Designing a minibinder against archaeal ribonuclease P protein component 1

An arginine projects from a β-strand of archaeal ribonuclease P protein component 1, setting a long, positively charged side chain beside exposed valine and leucine residues. This surface is the site addressed by a helical minibinder of 92 residues. All structures and binding effects described here are computed predictions, and none is an experimental finding.

Target sequence: MHELTGLRVRVVLATDGGMIGMEGTVMNETRETLVIEDGHERIVPKRGTTFEFTLDDGSTSVLEGDAIAYRPEDRIKRAGDHRRRSRG

Starting binder sequence: SRERLREMVDDLRTAFAAKASALLEEVEDDPEFARFARRMLRRIEKIRTKRGLLSALRDVISWLEKNADTPEMERILGKMRLIYKHARALKQ

In silico complex, binder last:
Amino acid sequence: MHELTGLRVRVVLATDGGMIGMEGTVMNETRETLVIEDGHERIVPKRGTTFEFTLDDGSTSVLEGDAIAYRPEDRIKRAGDHRRRSRG
Amino acid sequence: SRERLREMVDDLRTAFAAKASALLEEVEDDPEFARFARRMLRRIEKIRTKRGLLSALRDVISWLEKNADTPEMERILGKMRLIYKHARALKQ
């Protein structure tokens, strides 16, 4: 069971403006997509999409689909890849 | 409908706030830039209308066009432009 499966989700930004406002329950997650159900299954790309999840306590969390483009078990590890954050 | 317009403004405002938060994280070590990002976040919190959304987006985009100097800031600028594009397309 994936961490996102079962959560309520809403699309708040997408490359395709027609997807904005789409909502439902996460039924499945692949490397590049979320499968969202609201009567029918819809396949939503992670990349280029901003999601608002409703957590079990009723609060919301906004996640960039680019940041979750891999399944948790397939997520690229970045240990040892220290990026500079200064403006120099 | 007016309710649908309000919902779409709210969705775009949510996305806008998320990108402004990302900007603050990117620039937090620069006091002048961080001050701008914090002020923008407070302004976004008060947005309720298409007009307010467009006005704040124009200001952030103009500021980023002048000041962006990292790849992440350029990526954020692109996202702000995407939000602006959709906000302009909102109709009753």

In the starting design, binder helix 1 lies across the target's strands, meeting that arginine, Arg10, along with Val12, Leu13, Thr50, Val62 and Glu64. Binder helix 4 covers target Leu13, Ala14, Thr15 and Ile20 and reaches Asp66, while helix 2 and a loop touch target Arg87. Every mutation below is in the binder, and each variant is made from the running best, initially the starting design.

(1) Against the running best, the p.Asp11Ser and p.Ala22Met variant wins on predicted affinity. In helix 1, Ser11 replaces a salt bridge to target Arg10 with a hydrogen bond and still rests on target Val12. Binder Asp10 takes over the salt bridge, binder Thr14 also bonds to the arginine, and binder Leu12 gains target Ile20. Further along, Met22 reaches target Glu64, with which the short alanine had no steady contact. Either mutation could account for the gain, and both are carried forward.

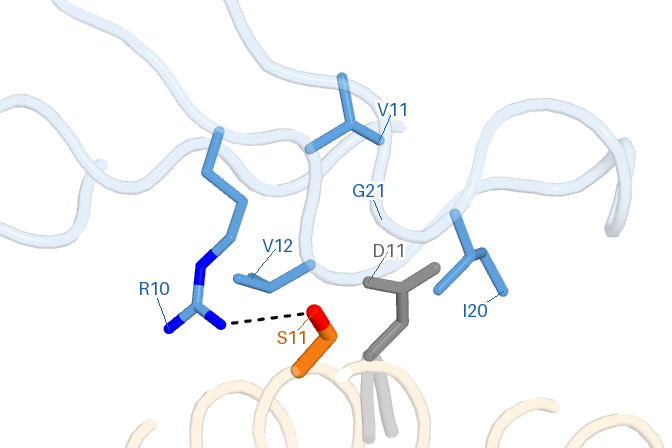
The p.Asp11Ser mutation near target Arg10, Val12 and Ile20, with the old side chain in gray, the new one in orange and target residues in blue. Throughout, dashed lines are the polar contacts of just the one model drawn; the text follows the consensus of the predictions, so the two can differ.

(2) The computed outcome for p.Asp10Asn, p.Leu82Phe and p.His86Leu is strongly negative for binding. The variant cannot be placed reliably on the target, so only the former contacts offer clues. Asparagine lacks the charge that paired Asp10 with target Arg10. In helix 4, phenylalanine adds bulk where Leu82 met target Leu13 and Thr15, and leucine cannot reproduce the hydrogen bond from His86 to the backbone of target Ala14.

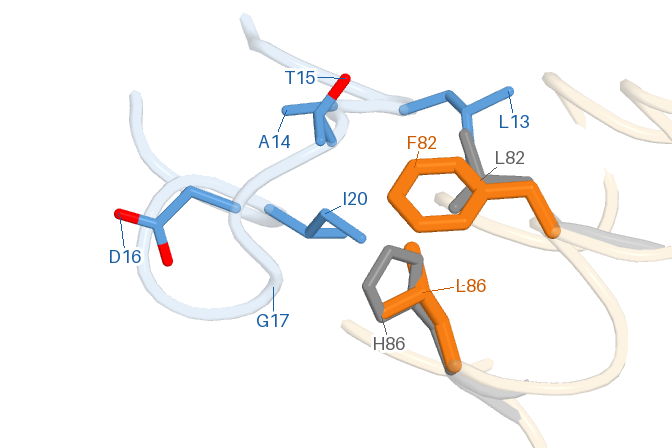
The p.His86Leu and p.Leu82Phe mutations, superposed on the earlier pose, near target Leu13, Ala14, Thr15 and Ile20.

(3) After p.Leu12Arg, p.Lys19Ser and p.Ser21Phe, the binder is predicted to bind far more loosely, and its position becomes uncertain. Arginine introduces a charge where Leu12 lay against hydrophobic target Ile20. Serine is probably too short to replace the links from Lys19 to target Thr50 and Glu64. Binder Ser21 had no lasting target contact, although its replacement may still contribute.

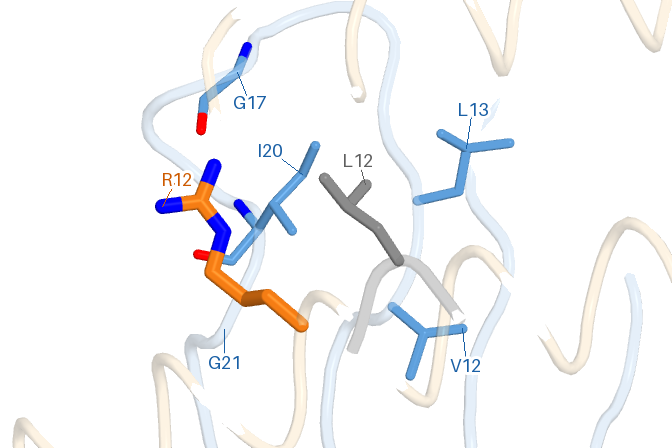
The p.Leu12Arg mutation, superposed on the earlier pose, near target Val12, Leu13 and Ile20.

(4) With p.Ser11Thr, p.Ala15Asn and p.Lys19Ser, the binder is expected to associate much less readily than the running best. No dependable arrangement of the complex emerges. Binder Ala15 sat against target Val12 and Leu13, where a larger, polar asparagine plausibly fits poorly. Threonine adds a branch beside the same valine, and Ser19 again removes the charge facing target Glu64.

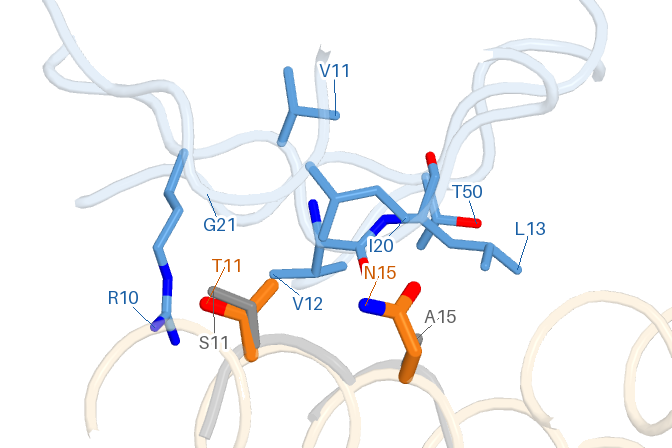
The p.Ser11Thr and p.Ala15Asn mutations, superposed on the earlier pose, near target Arg10, Val12 and Leu13.

(5) The p.Ala18Gly variant loses to the running best on predicted affinity. The alanine methyl group in helix 1 rested on target Val62, which glycine only grazes. Binder Thr14 gains contact with target Glu52, while binder His86 loses target Gly17. This single mutation suggests that even a small hydrophobic contact matters here, though glycine may also loosen the helix.

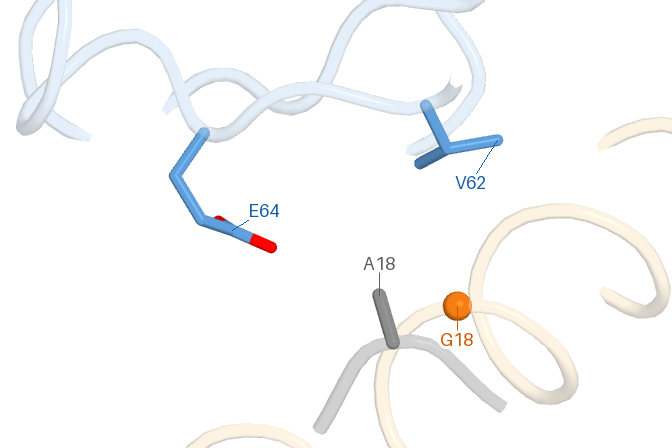
The p.Ala18Gly mutation beside target Val62 and Glu64.

(6) For p.Ala18Glu, p.Lys19Arg and p.Ile83Val, the computed effect on binding is sharply negative. The binder's placement is unresolved. Glutamate would bring a negative charge against target Val62 and near target Glu64, a likely mismatch. However, arginine also reshapes the side chain facing target Thr50, and valine shortens the one covering target Leu13, so the cause remains open.

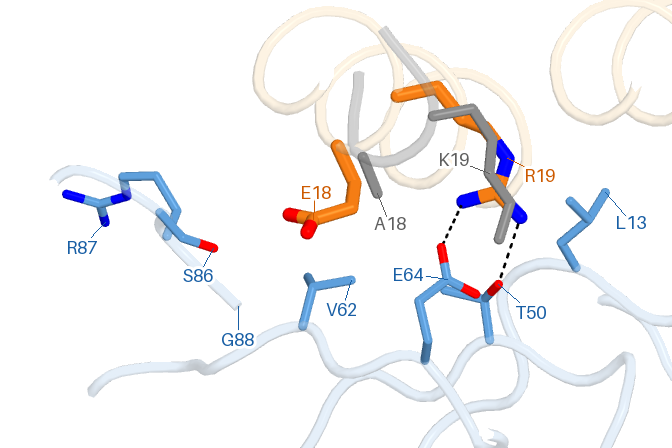
The p.Lys19Arg and p.Ala18Glu mutations near target Leu13, Thr50, Val62 and Glu64.

(7) After p.Asp10Glu, the modelled binder holds the target more loosely. Glutamate keeps the charge but makes only glancing contact with target Arg10, where aspartate formed a salt bridge. Binder Thr14 also loses its hydrogen bond to that arginine, and a new salt bridge between binder Asp30 and target Arg87 does not compensate. Side-chain length thus appears to matter as well as charge.

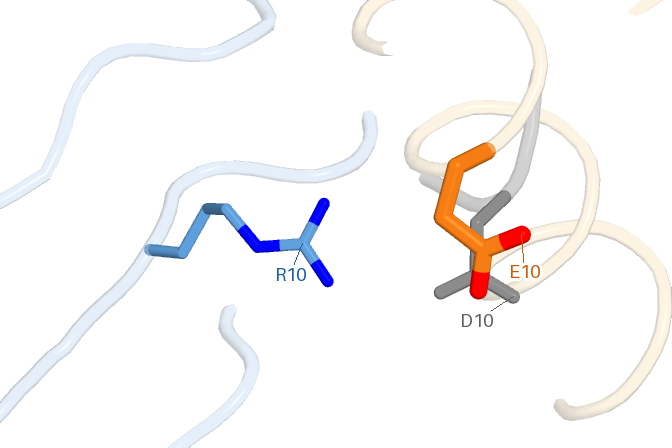
The p.Asp10Glu mutation beside target Arg10.

(8) A variant combining p.Thr14Val, p.Glu25Ala and p.Ala56Gly is predicted to associate more readily than the running best. Val14 gives up the threonine's hydrogen bond to target Arg10 but stays on target Val12, and its nonpolar side chain may suit that neighbour better. Binder Glu25 only brushed target Arg84, and neither Ala25 nor either residue at position 56, in helix 3, has a steady target contact. Val14 is the most direct explanation, but it is not tested alone. All three mutations are carried forward.

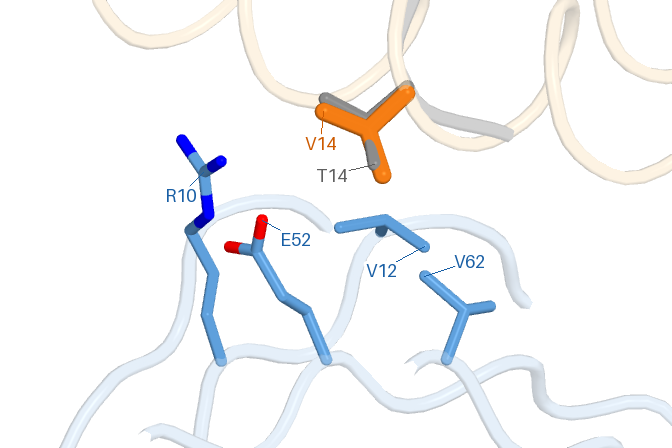
The p.Thr14Val mutation among target Arg10, Val12, Glu52 and Val62.

(9) Against the new running best, the p.Glu7Ala, p.Leu82Phe and p.Ile83Val variant has lower predicted affinity. Binder position 7 hardly meets target Arg10 in either form. Phe82 extends its contact from target Leu13 to Ala14 and Thr15, and Val83 remains on Leu13. Meanwhile binder Met8 loses target Ile20 and binder His86 loses target Gly17, suggesting that the repacking of helix 4 disturbs neighbouring contacts.

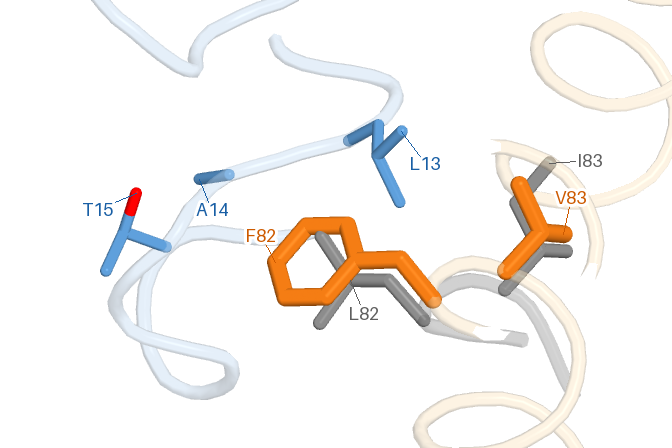
The p.Leu82Phe and p.Ile83Val mutations beside target Leu13, Ala14 and Thr15.

(10) The computed result of p.Val14Ser, p.Lys19Arg and p.Lys79Arg is strongly unfavorable for binding. Ser14 stays on target Val12 and adds a hydrogen bond to target Glu52. Arg19 retains the salt bridge to target Glu64 but loses the bond to Thr50, while position 79 in helix 4 remains marginal to the interface. Elsewhere, binder Met8, Ser11 and Met22 lose their respective contacts with target Ile20, Arg10 and Glu64. These scattered losses suggest that helix 1 is less well seated.

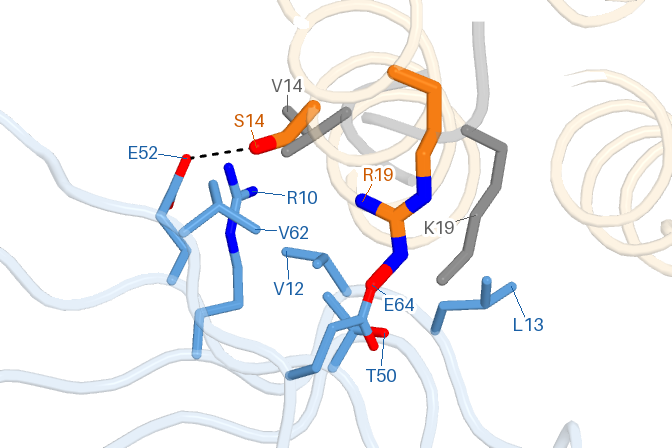
The p.Val14Ser and p.Lys19Arg mutations near target Val12, Thr50, Glu52 and Glu64.

(11) Following p.Met8Ser and p.Asp10Asn, the binder is expected to bind much more weakly. Met8 lay on target Ile20 and Asp10 paired with target Arg10, whereas neither replacement keeps a stable contact. The early part of helix 1 therefore loses a hydrophobic contact and a charge pair together, and their separate costs are unknown.

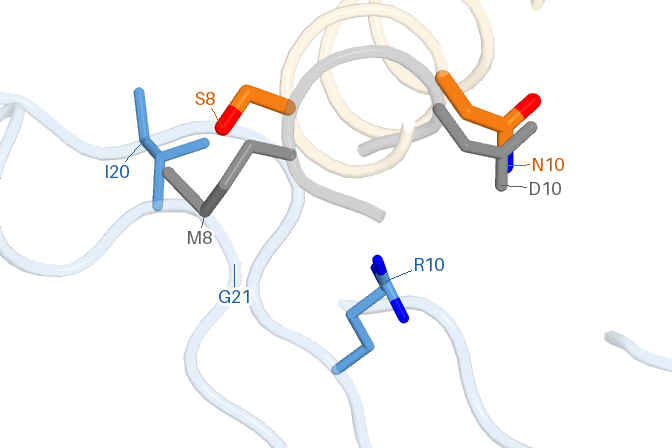
The p.Met8Ser and p.Asp10Asn mutations near target Arg10, Ile20 and Gly21.

(12) The variant bearing p.Ser11Val, p.Ala15Lys and p.Lys79Arg is predicted to associate far less readily than the running best. Its orientation on the target is unreliable. Valine cannot form the hydrogen bond that Ser11 made to target Arg10, and lysine would force a long, charged chain into the space Ala15 occupied against target Val12 and Leu13. Both seem likelier causes than the change at position 79, which scarcely contacted the target.

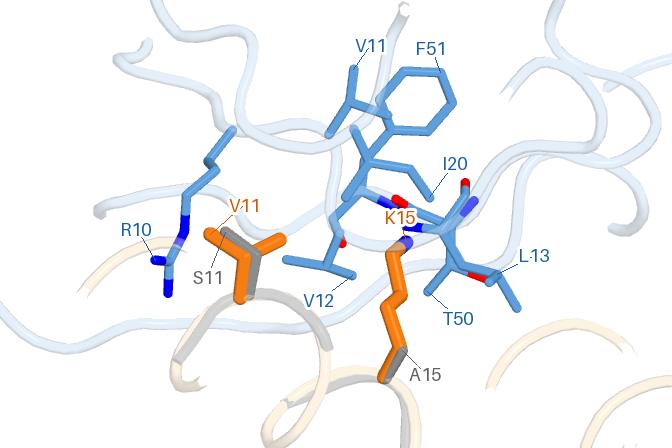
The p.Ala15Lys and p.Ser11Val mutations, superposed on the earlier pose, near target Arg10, Val12 and Leu13.

(13) Compared with the running best, the p.Asp10Asn, p.Ser11Asp and p.Leu82Ile variant loses heavily on predicted affinity. No trustworthy binding mode is found. The negative charge facing target Arg10 moves back to binder position 11, and isoleucine alters the shape presented to target Leu13. Because Asp11 formed a salt bridge in the starting design, aspartate there is unlikely to explain the whole loss.

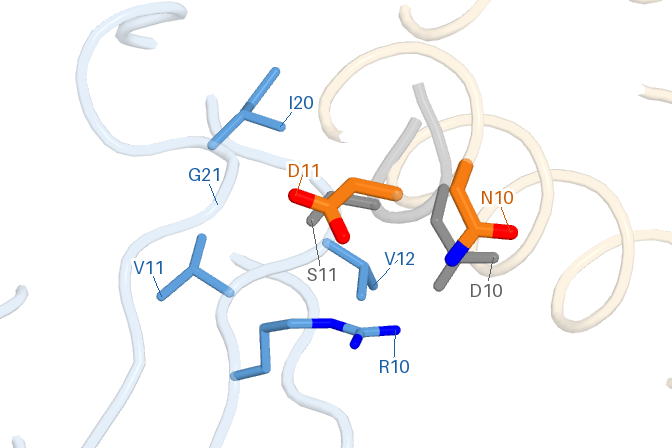
The p.Ser11Asp and p.Asp10Asn mutations near target Arg10, Val12 and Ile20.

(14) The computed effect of p.Ser55Ala on binding is essentially flat. This helix 3 position has no persistent target contact as serine or alanine, which is consistent with the hydroxyl group being dispensable. The running best retains Ser55.

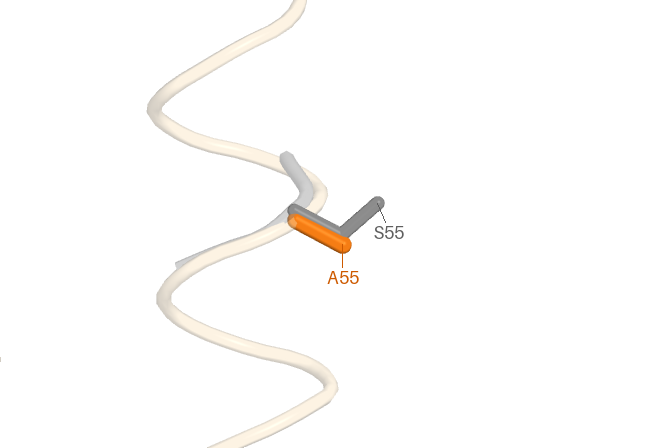
The p.Ser55Ala mutation, with no target residue close enough to be drawn.

(15) After p.Asp10Asn, p.Ala15Gly and p.Ala18Leu, predicted binding is far looser. The complex is too uncertain to assign new contacts. Besides removing the charge opposite target Arg10, the mutations delete the methyl group resting on target Val12 and Leu13 and enlarge the side chain against target Val62. A gap at one position and crowding at the other could prevent the helix from lying flat.

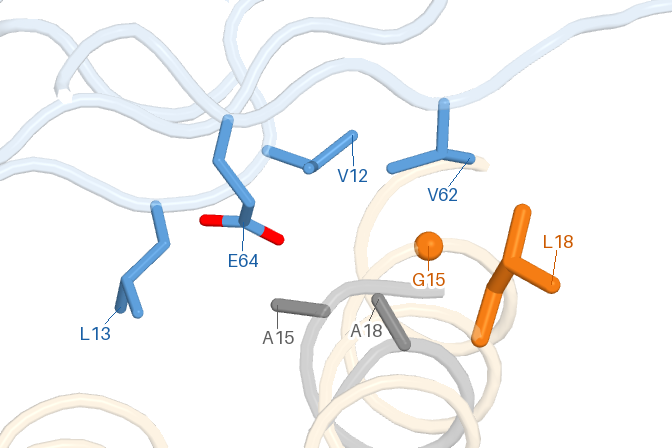
The p.Ala15Gly and p.Ala18Leu mutations, superposed on the earlier pose, near target Val12, Leu13 and Val62.

(16) With p.Lys19Tyr, the binder is expected to associate more readily than the running best. Lysine formed a hydrogen bond to target Thr50 and a salt bridge to target Glu64. Tyrosine hydrogen-bonds to both and also packs against them, so its ring probably supplies a broader fit while preserving polar contact. Binder Arg75, in helix 4, now pairs with Glu64, although binder Ala15 loses target Leu13. The gain belongs to this single mutation, which is carried forward.

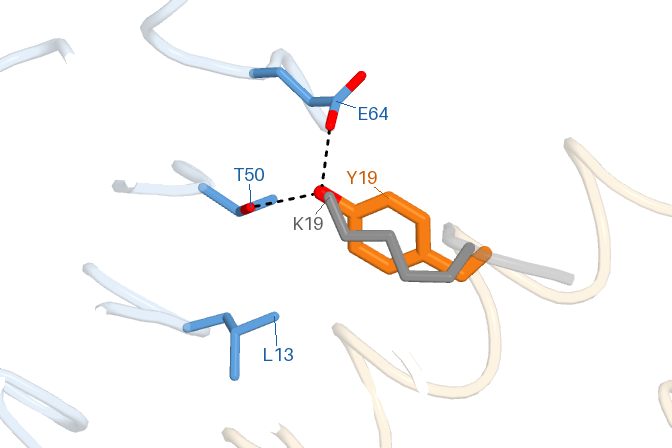
The p.Lys19Tyr mutation near target Leu13, Thr50 and Glu64.

(17) The p.Asp29Glu variant roughly ties with the running best on predicted affinity. The mutation lengthens an acidic side chain in a binder loop, and neither form engages the target consistently. Asp29 is retained.

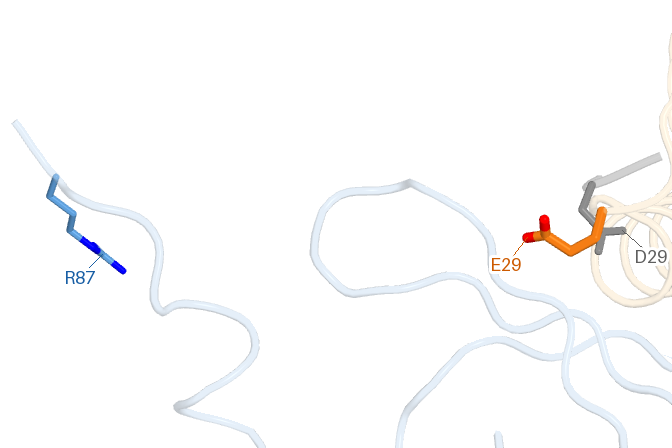
The p.Asp29Glu mutation near target Arg87.

The best design overall is variant 16, which carries p.Asp11Ser, p.Thr14Val, p.Lys19Tyr, p.Ala22Met, p.Glu25Ala and p.Ala56Gly. Its interface is modelled with confidence, and it is predicted to bind far better than the starting design.

Final binder sequence: SRERLREMVDSLRVAFAAYASMLLAEVEDDPEFARFARRMLRRIEKIRTKRGLLSGLRDVISWLEKNADTPEMERILGKMRLIYKHARALKQ

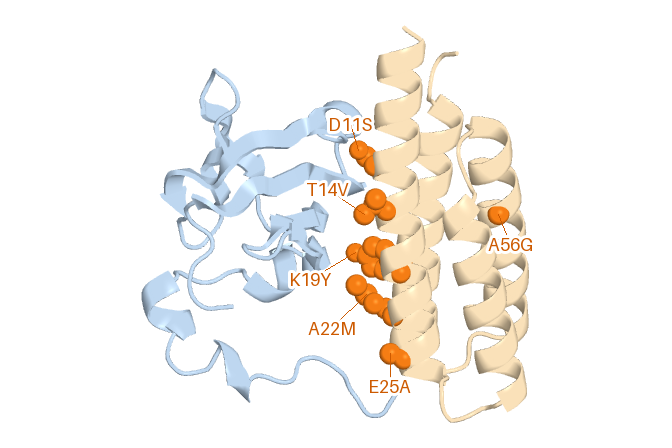
The final complex, with the target in pale blue, the binder in pale orange and side chains that differ from the start as orange spheres.

The predictions favor a binder whose helix 1 lies close against the target's strands. Target Arg10 is best served by a short acidic side chain at binder position 10, with serine hydrogen-bonding from position 11. Target Val12 and Val62 suit compact nonpolar residues, namely binder Val14, Ala15 and Ala18, and target Ile20 is covered by binder Met8 and Leu12. At target Thr50 and Glu64, the favored partner is a tyrosine at position 19, which combines packing with hydrogen bonding and is supported by binder Met22 and Arg75. Helix 4 completes the interface with Leu82 and Ile83 on target Leu13, and His86 bonded to the backbone of target Ala14.

The clearest changes to avoid are glutamate at binder position 10 and glycine at 18, each of which weakens predicted binding by itself. The predictions also disfavor neutralizing position 10, placing larger or charged residues at 15 or 18, using serine or arginine at 19, and reshaping the side chains at 82 and 83, although these changes are seen only in combination with others.